The surface covered by this nanobody lay mainly along a short helix of thymidylate synthase and the loop that follows it, where charged and hydrophobic side chains sit close together.

The target's sequence was: MSIKRPQNFLKISSRDDFRQWLAKNYNQASECWIIVKRGVPKGNNHFWYIDAVEEAMCFGWIDSTYKVITPGQPAAQRFVPRKPGSIWSELNKARCIRMEDLGRMTEAGRAKLPNMDPALFKIDKRIKRALKRRPGAWEFFCNCPPLYQRVRVDTIQIKSNQPKLFRSRMTKFANACRDHKLIGQWNDGGRLSNIYK

The starting nanobody was: EVQLVESGGGVVQPGGSLRLSCAASGSISSIGYMAWYRQAPGKQRELVALINIEDYILSADSVKGRFTISRVNAKDTVYLQMNSLRPEDTALYYCYMRPPGGWGGGGYWGQGTLVTVSS

Backbone model:
């Protein structure tokens, strides 16, 4: 007999259905599993992974494991309550601002937020130095959208205690700035365009 | 200097209808959502309904099926159609418009329009 099995495999196909389940269950359930469309959102004809992430954070929930639960069926995305004291990415902070600006955020989600003061974000001096050593890179960086700056720097800084990975990400990013190129996903297909403007 | 101006409040009998409207008197550069709140005497202000720039609508359970929020595209105008009014709907109704402002950004409040439902 299995000692563990997935709980709350939801048969839903829209963000509004997921929101309704969350509203009833966010403080009683320990997990759920849903089928979502992966990738950068285009239009509103699908239940996108990012739609689910947005609704989940409105209730203090977060995505976790993505895997096949039933052989022969599509992989499912797991969602769970966010643990107290968990680390917040700059991208997820921006998503919460968007949910607040759109009136979708709830008190349950607000209760799980970290200190959201934008002034707490700081750029590691090693990253600044790498940009300034490359012709034109610092100037390009300073003219990038503020959210892009935050999200890219955040993906480097979260590896501060892994020096090889930190340097690798920093070098790739600084070289992209020298080459006047944006790299990586940072704005959820444009949804976050007005954050920090 | 933006001011929100509500209209359409009044006294009606139970089962009656009212339509509230709200418009900005100045220019608001962008709006994330527009909403109606209400406050009955001795109670906390509560959300009645909101509509956001993506046309997502949220309504309080107590008004679902009776109240309909709508907006005029490209204008800073929001409406609340109130049908099947009940005495417990008696309150001062406030228009609220929230620009995207990030952390701690505020919105604009109207002065309120009174709705009284009584026999």
């Amino acid at each position: 007999m299995s000692i563990k099995r997935p709980q709350n495999f939801l048969k839903i196909s829209s963000r509004d259905d997921f929101r309704q389940w969350l509203a009833k269950n966010y403080n009683q359930a320990s997990e759920c599993w849903i089928i979502v469309k992966r990738g950068v959102p285009k239009g509103n004809n699908h239940f996108w992974y990012i739609d689910a992430v947005e609704e989940a954070m409105c209730f203090g929930w977060i995505d976790s494991t993505y895997k096949v639960i039933t052989p022969g069926q599509p992989a499912a995305q797991r969602f769970v309550p966010r643990k107290p004291g968990s680390i917040w990415s700059e991208l997820n902070k921006a998503r919460c601002i968007r949910m607040e600006d759109l009136g979708r955020m709830t008190e349950a989600g607000r209760a799980k937020l970290p200190n959201m003061d934008p002034a707490l974000f700081k750029i590691d001096k090693r990253i600044k130095r790498a940009l300034k050593r490359r012709p034109g890179a610092w100037e390009f960086f300073c003219n990038c959208p503020p959210l892009y700056q935050r999200v890219r720097v955040d993906t480097i800084q979260i590896k501060s205690n892994q020096p090889k990975l930190f340097r690798s990400r920093m070098t790739k990013f600084a070289n992209a700035c020298r080459d006047h190129k944006l790299i990586g996903q940072w704005n959820d297909g444009g949804r976050l365009s007005n954050i920090y403007k | 200097e933006v001011q929100l101006v509500e209209s359409g409040g009044g006294v009606v009998q139970p089962g009656g209808s009212l339509r509230l409207s709200c418009a900005a008197s100045g220019s608001i550069s962008s709006i994330g959502y527009m909403a109606w709140y209400r406050q009955a005497p001795g109670k906390q202000r509560e959300l009645v309904a909101l509509i956001n720039i993506e046309d997502y609508i949220l309504s309080a359970d107590s008004v679902k099926g009776r109240f309909t929020i709508s907006r005029v595209n490209a204008k800073d105008t929001v409406y609340l159609q109130m049908n099947s009014l009940r005495p417990e709907d008696t309150a001062l109704y406030y228009c609220y418009m929230r620009p995207p402002g990030g952390w701690g950004g505020g919105g604009y409040w109207g002065q309120g329009t009174l709705v009284t439902v009584s026999s």

Both chains are numbered sequentially, without an antibody numbering scheme. All structures and effects described here are unverified predictions from a model, not measurements. Each variant was built on the best design so far, called the parent sequence.

The first replacement was R98Y in CDR3, where the binder's Arg98 only grazed the target's Glu100 and Asp101. Incorporating it was predicted to boost affinity, and the variant became the parent sequence. Tyr98 packed against both acidic residues, suggesting that its ring supplied a contact surface that the flexible arginine had not.

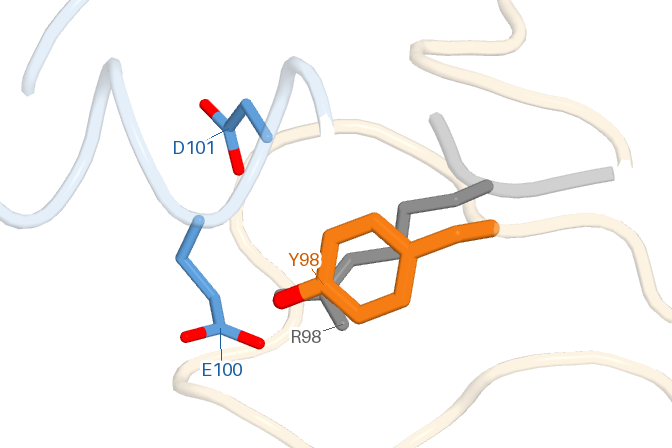
R98Y beside the target's Glu100 and Asp101, with the old side chain in gray, the new one in orange and target residues in blue. These views use one predicted model apiece and draw its polar contacts as dashes; the text counts only contacts that most of the models share.

G32A added a methyl group in CDR1, where the binder's Gly32 lightly touched the target's Asp101 and Leu102. With it in place, the target was predicted to be engaged far worse than by the parent sequence, which was kept. No reliable pose emerged. The position may lack room for a side chain, or need a backbone shape that favors glycine.

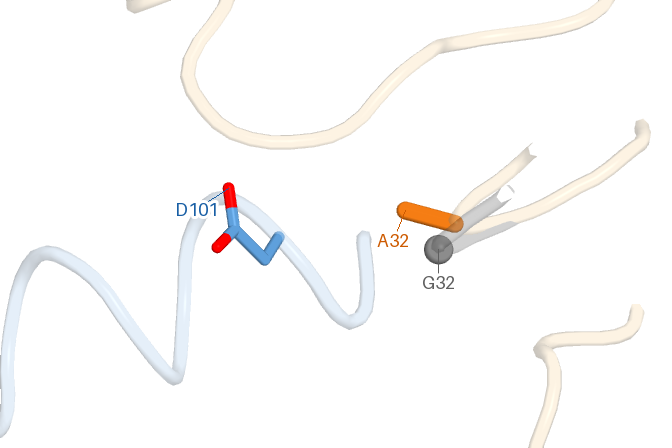
G32A near the target's Asp101.

E54I replaced a CDR2 glutamate that formed a salt bridge with the target's Arg98 and packed on its Leu102. Expected affinity fell steeply, and the replacement was dropped. The model could not place the binder with confidence. Isoleucine is greasy enough to suit a leucine but cannot pair with arginine, so the lost charge was the likely cause.

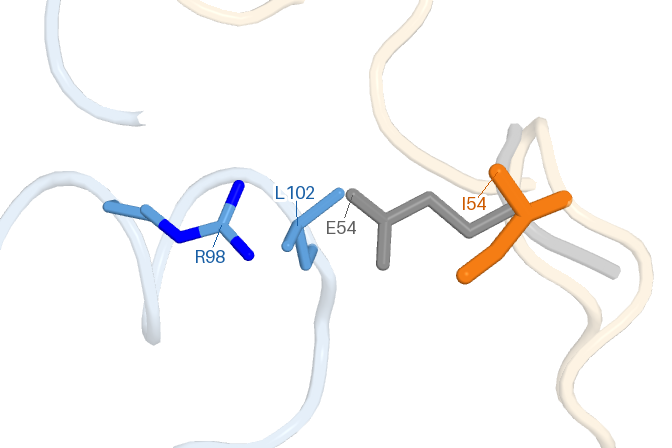
E54I overlaid on the parent's pose, with the target's Arg98 and Leu102.

L50S put a small polar residue in place of the binder's Leu50, a CDR2 residue that brushed the target's Gly103. Modelled binding afterward was much weaker, and leucine stayed. No dependable pose was found. Despite its light contact, leucine may fill space beside the target's glycine or support neighboring binder side chains.

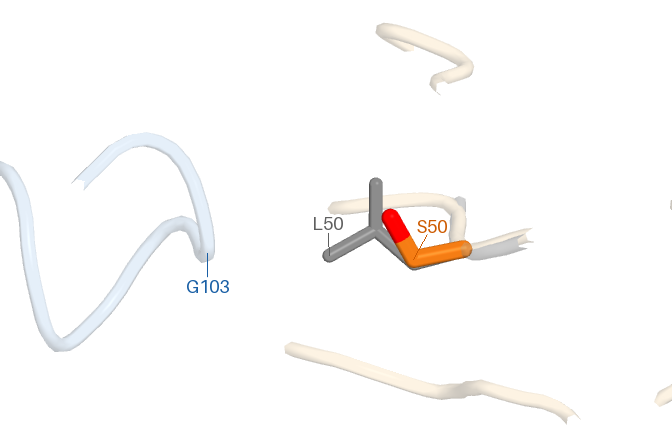
L50S overlaid on the parent's pose, near the target's Gly103.

G32P came paired with N52L. Besides altering the binder's Gly32, this removed its CDR2 residue Asn52, which packed on the target's Leu102 and hydrogen-bonded to that residue's backbone. Incorporating the pair was predicted to reduce affinity sharply, and neither was kept. The binding mode became uncertain. Leucine cannot make that side-chain hydrogen bond and proline restricts the backbone, so either could have been responsible.

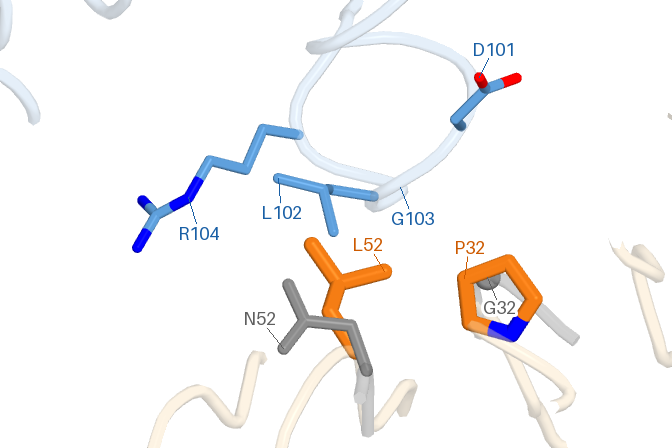
G32P and N52L overlaid on the parent's pose, with the target's Asp101, Leu102, Gly103 and Arg104.

G32I and N52D revisited the same two binder positions beside the target's Leu102. With these in place, computed engagement was far poorer than for the parent sequence, which stood. Again there was no trustworthy pose. Aspartate matches asparagine in shape but lacks its hydrogen-bond donor and brings a negative charge near the target's Asp101. Still, isoleucine alone might explain the result, given what alanine had done there.

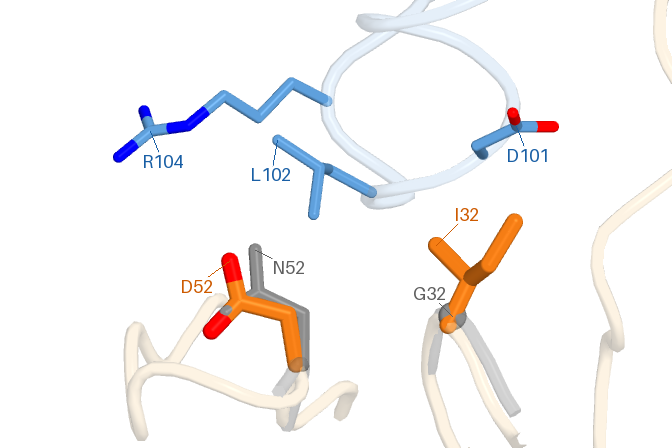
G32I and N52D overlaid on the parent's pose, with the target's Asp101, Leu102 and Arg104.

Y98K and P100R introduced positive charges into CDR3. The binder's Tyr98 had rested on the target's Glu100 and Asp101, and its Pro100 on Asp101. Predicted affinity increased, and this variant became the parent sequence. Lys98 formed a salt bridge with the target's Asp101, against which the binder's Arg100 and Tyr33 also packed, while its Trp103 lost contact with the target's Tyr196. Positive charge plausibly suited this acidic patch, although the two contributions could not be separated.

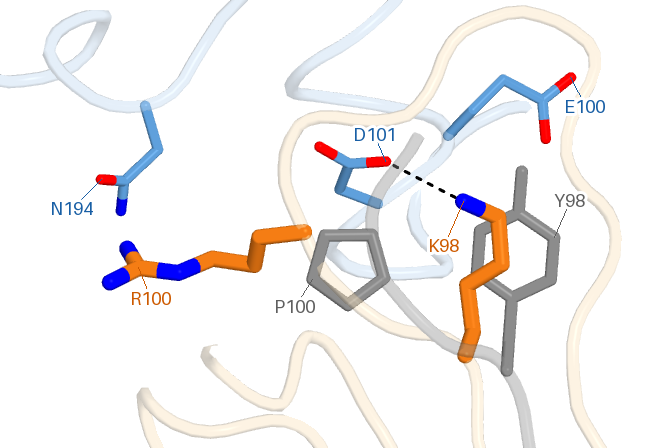
Y98K and P100R with the target's Glu100, Asp101 and Asn194.

G102T gave a side chain to a CDR3 glycine that scarcely met the target's Asp101. Binding after this replacement was computed to be about the same, so the parent sequence was retained. Thr102 only skimmed the target's Ile97 and Asp101, and the binder's Trp103 lost its packing on the target's Pro118. The position apparently had room for threonine but little to offer it.

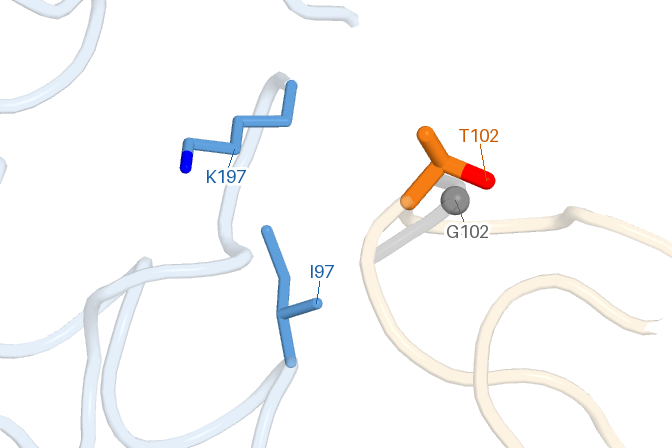
G102T with the target's Ile97 and Lys197.

G101R altered the adjacent CDR3 glycine, whose backbone hydrogen-bonded to the target's Asp101. Incorporating it was predicted to leave affinity essentially unaltered, and it was not adopted. Arg101 made only glancing contact with the target's Asp101 and Asn194, while the binder's Gly102 took over the backbone hydrogen bond. The loop seemed able to compensate, but the added charge found no salt bridge.

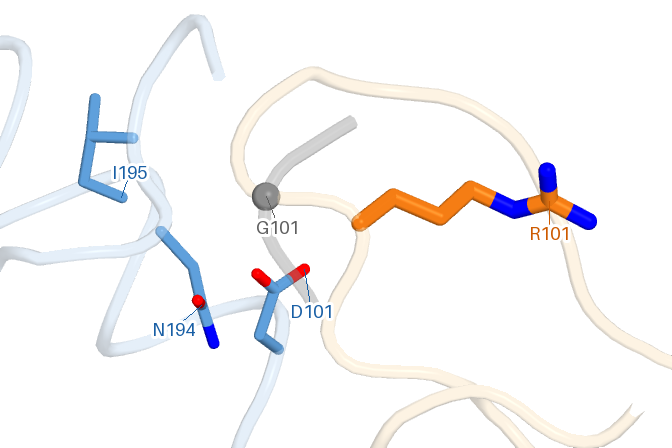
G101R with the target's Asp101, Asn194 and Ile195.

K98R and G101F together changed the binder residues that held the target's Asp101 through a salt bridge and a backbone hydrogen bond. With both in place, the target was expected to be engaged much less well, and the parent sequence remained. The model settled on no convincing pose. Because the starting design had docked with arginine at position 98, the rigid phenylalanine was the likelier culprit, though it was never tested alone.

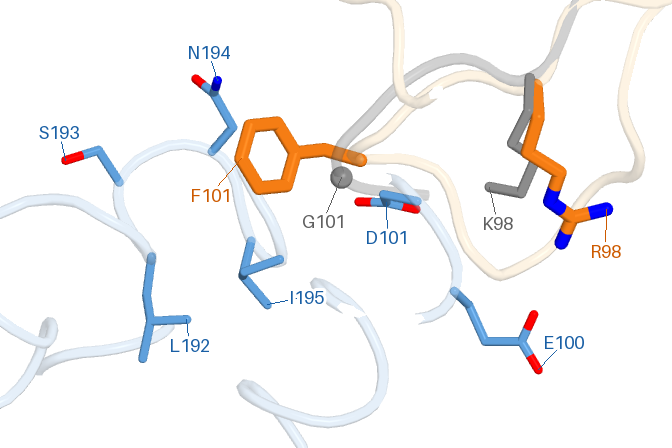
K98R and G101F overlaid on the parent's pose, with the target's Glu100, Asp101 and Leu192 to Ile195.

Y33W enlarged a CDR1 ring that lay against the target's Asp101, Leu102 and Gly103, while P99N replaced a CDR3 proline in faint contact with Asp101. Predicted affinity dropped a long way, and both were discarded. Trp33 still packed on the target's Leu102 and Gly103 and gained a hydrogen bond to the backbone of its Glu100. Asn99 remained peripheral, and the binder's Lys98 lost its salt bridge. A larger ring or a looser loop may have disturbed the fit, but the contacts did not clearly account for so large an effect.

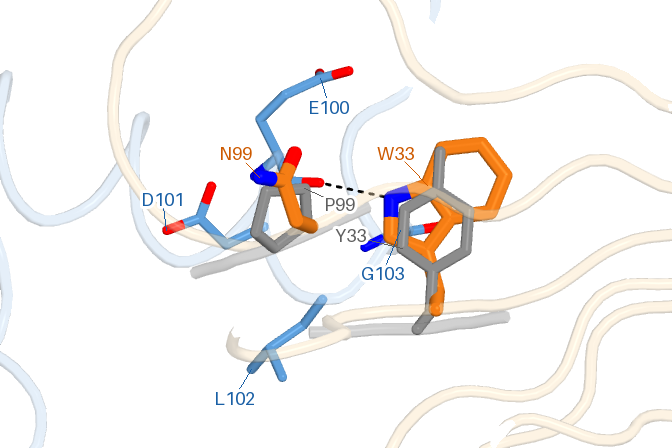
Y33W and P99N with the target's Glu100, Asp101, Leu102 and Gly103.

G32A was then tried on the parent sequence carrying Lys98 and Arg100, whose Gly32 still sat at the edge of the target's Asp101 and Leu102. Modelled binding was far weaker, and glycine was kept. Once more no credible pose appeared, suggesting that the changes in CDR3 had not eased the constraint in CDR1.

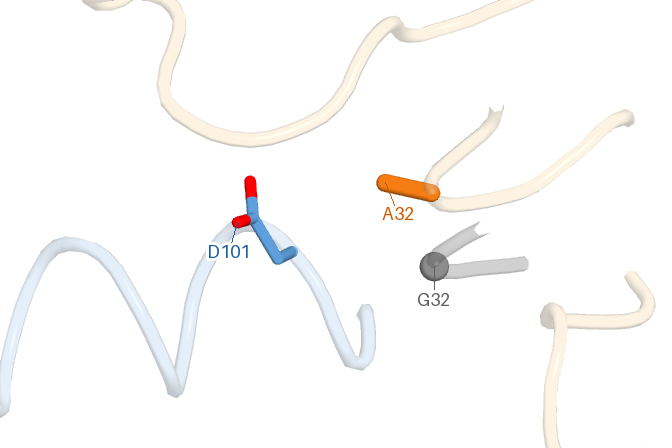
G32A beside the target's Asp101.

N52V removed the binder's side-chain hydrogen bond to the backbone of the target's Leu102, and the accompanying G102R replaced the glycine near the target's Asp101. Incorporating them was predicted to reduce affinity, so the parent sequence was unchanged. The binder adopted a different pose, with Val52 on the target's Phe140, Asn143 and Cys144, and Arg102 just reaching its Cys142. Losing the asparagine may have released the original site, although the arginine could also have contributed.

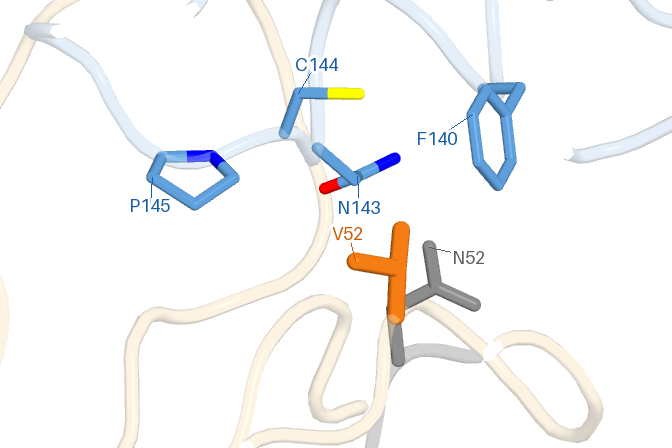
N52V with the parent overlaid on the variant's pose, beside the target's Phe140, Asn143, Cys144 and Pro145.

Y56H shortened a CDR2 side chain that hydrogen-bonded to the target's Arg19 and packed on both Arg19 and Arg104. With it in place, the target was predicted to be engaged better, and the variant became the parent sequence. His56 only lightly touched the target's Arg98, Leu102 and Arg104, but the binder's Leu58 now packed on the target's Arg19 and Arg104. The binder's Trp103 traded the target's Pro118 for Cys96, and its Tyr33 packing and Lys98 salt bridge with the target's Asp101 were lost. The smaller ring may have let the binder settle into a better overall fit.

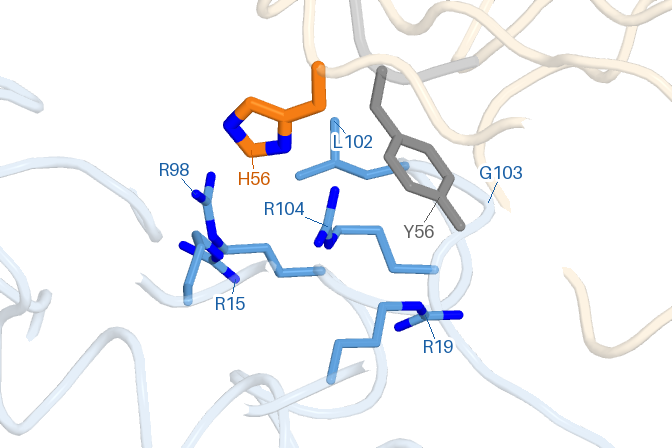
Y56H with the target's Arg15, Arg19, Arg98, Leu102, Gly103 and Arg104.

Y33R and G101F replaced the binder's ring on the target's Leu102 and Gly103 and its glycine bonded to the target's Asp101. Expected affinity decreased greatly, and neither was carried forward. No pose could be assigned with confidence. Arginine is probably a poor substitute for a ring on an uncharged patch, but G101F had already appeared in another large loss, leaving the cause unresolved.

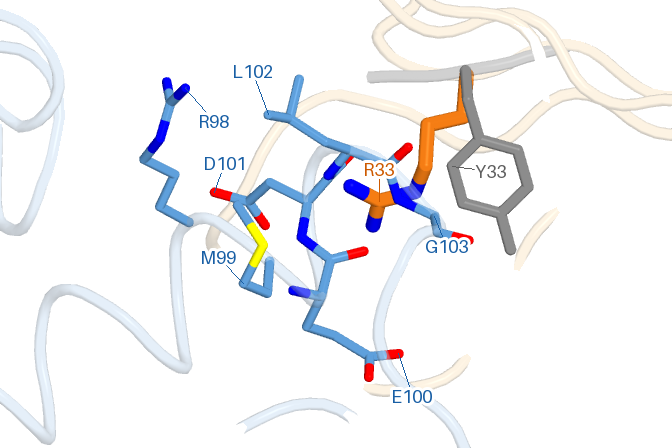
Y33R overlaid on the parent's pose, with the target's Arg98 through Gly103.

L50F enlarged the binder's leucine lying on the target's Gly103, and G104D changed a CDR3 glycine whose backbone hydrogen-bonded to the target's Glu100. Binding afterward was computed to be much weaker, and the parent sequence was kept. The complex had no well-defined pose. Phenylalanine may have crowded a spot sized for leucine, or aspartate may have been repelled by the target's glutamate.

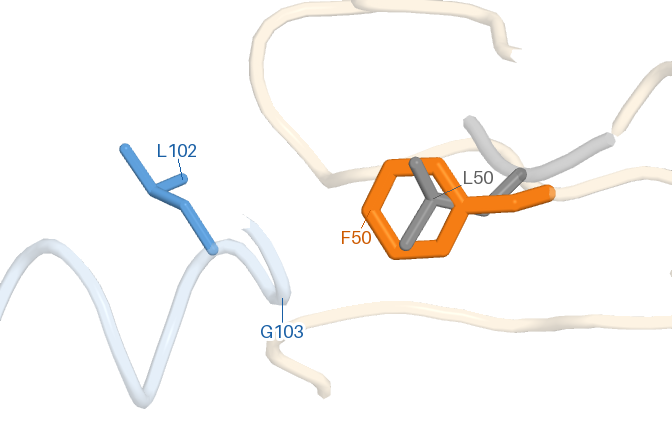
L50F with the target's Leu102 and Gly103.

I53R replaced a CDR2 isoleucine that made marginal contact with the target's Leu102. Incorporating it was predicted to lower affinity, and it was set aside. Arg53 touched that leucine just as lightly, so the contacts offered no explanation.

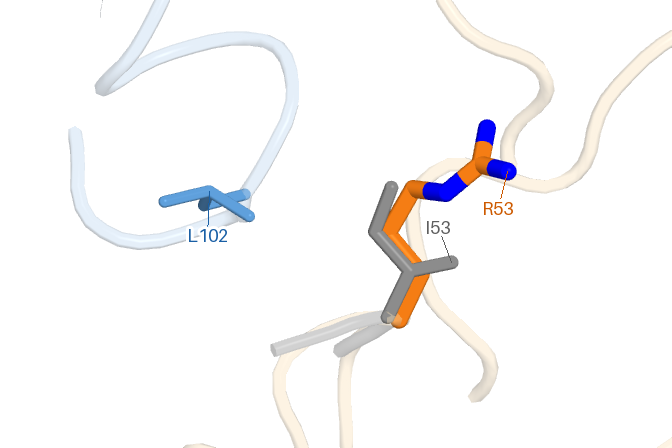
I53R near the target's Leu102.

The best design overall was the Y56H variant, which differed from the start by Y56H, R98K and P100R. Its interface was modelled with confidence, and its predicted binding was far better than that of the starting nanobody.

Its sequence was: EVQLVESGGGVVQPGGSLRLSCAASGSISSIGYMAWYRQAPGKQRELVALINIEDHILSADSVKGRFTISRVNAKDTVYLQMNSLRPEDTALYYCYMKPRGGWGGGGYWGQGTLVTVSS

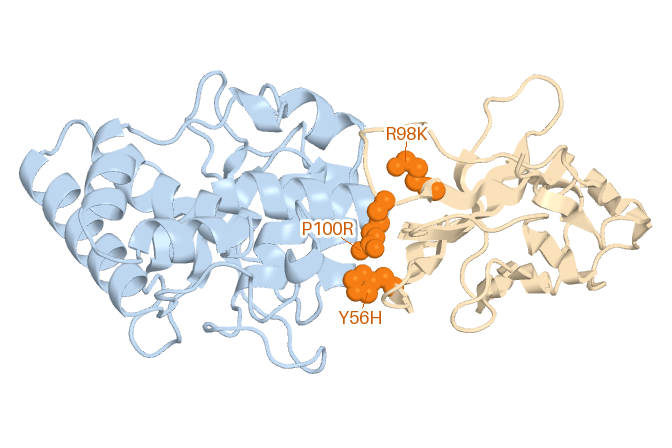
The whole final complex, with the target in pale blue, the binder in pale orange and the side chains that differ from the start as orange spheres.

The predictions favored a binder that surrounded the target's Leu102 and Gly103 with an aromatic Tyr33, a medium-sized hydrophobic Leu50 and an Asn52 able to hydrogen-bond to the backbone, while an acidic Glu54 paired with the target's Arg98. Near the target's Glu100 and Asp101, they favored the basic pair Lys98 and Arg100, together with backbone hydrogen bonds from the binder's Gly101 and Gly104. The binder's Trp103, never varied, covered the target's Cys96, Ile97, Glu100, Leu113 and Met116. Histidine was preferred to tyrosine at binder position 56, with Leu58 lying against the target's Arg19 and Arg104.

The clearest things to avoid in the binder were a side chain at position 32, loss of the acid at 54, serine at 50 and arginine at 53. Replacing Tyr33 or Asn52, or placing phenylalanine at 50 or 101 or aspartate at 104, was also disfavored, though only in paired replacements.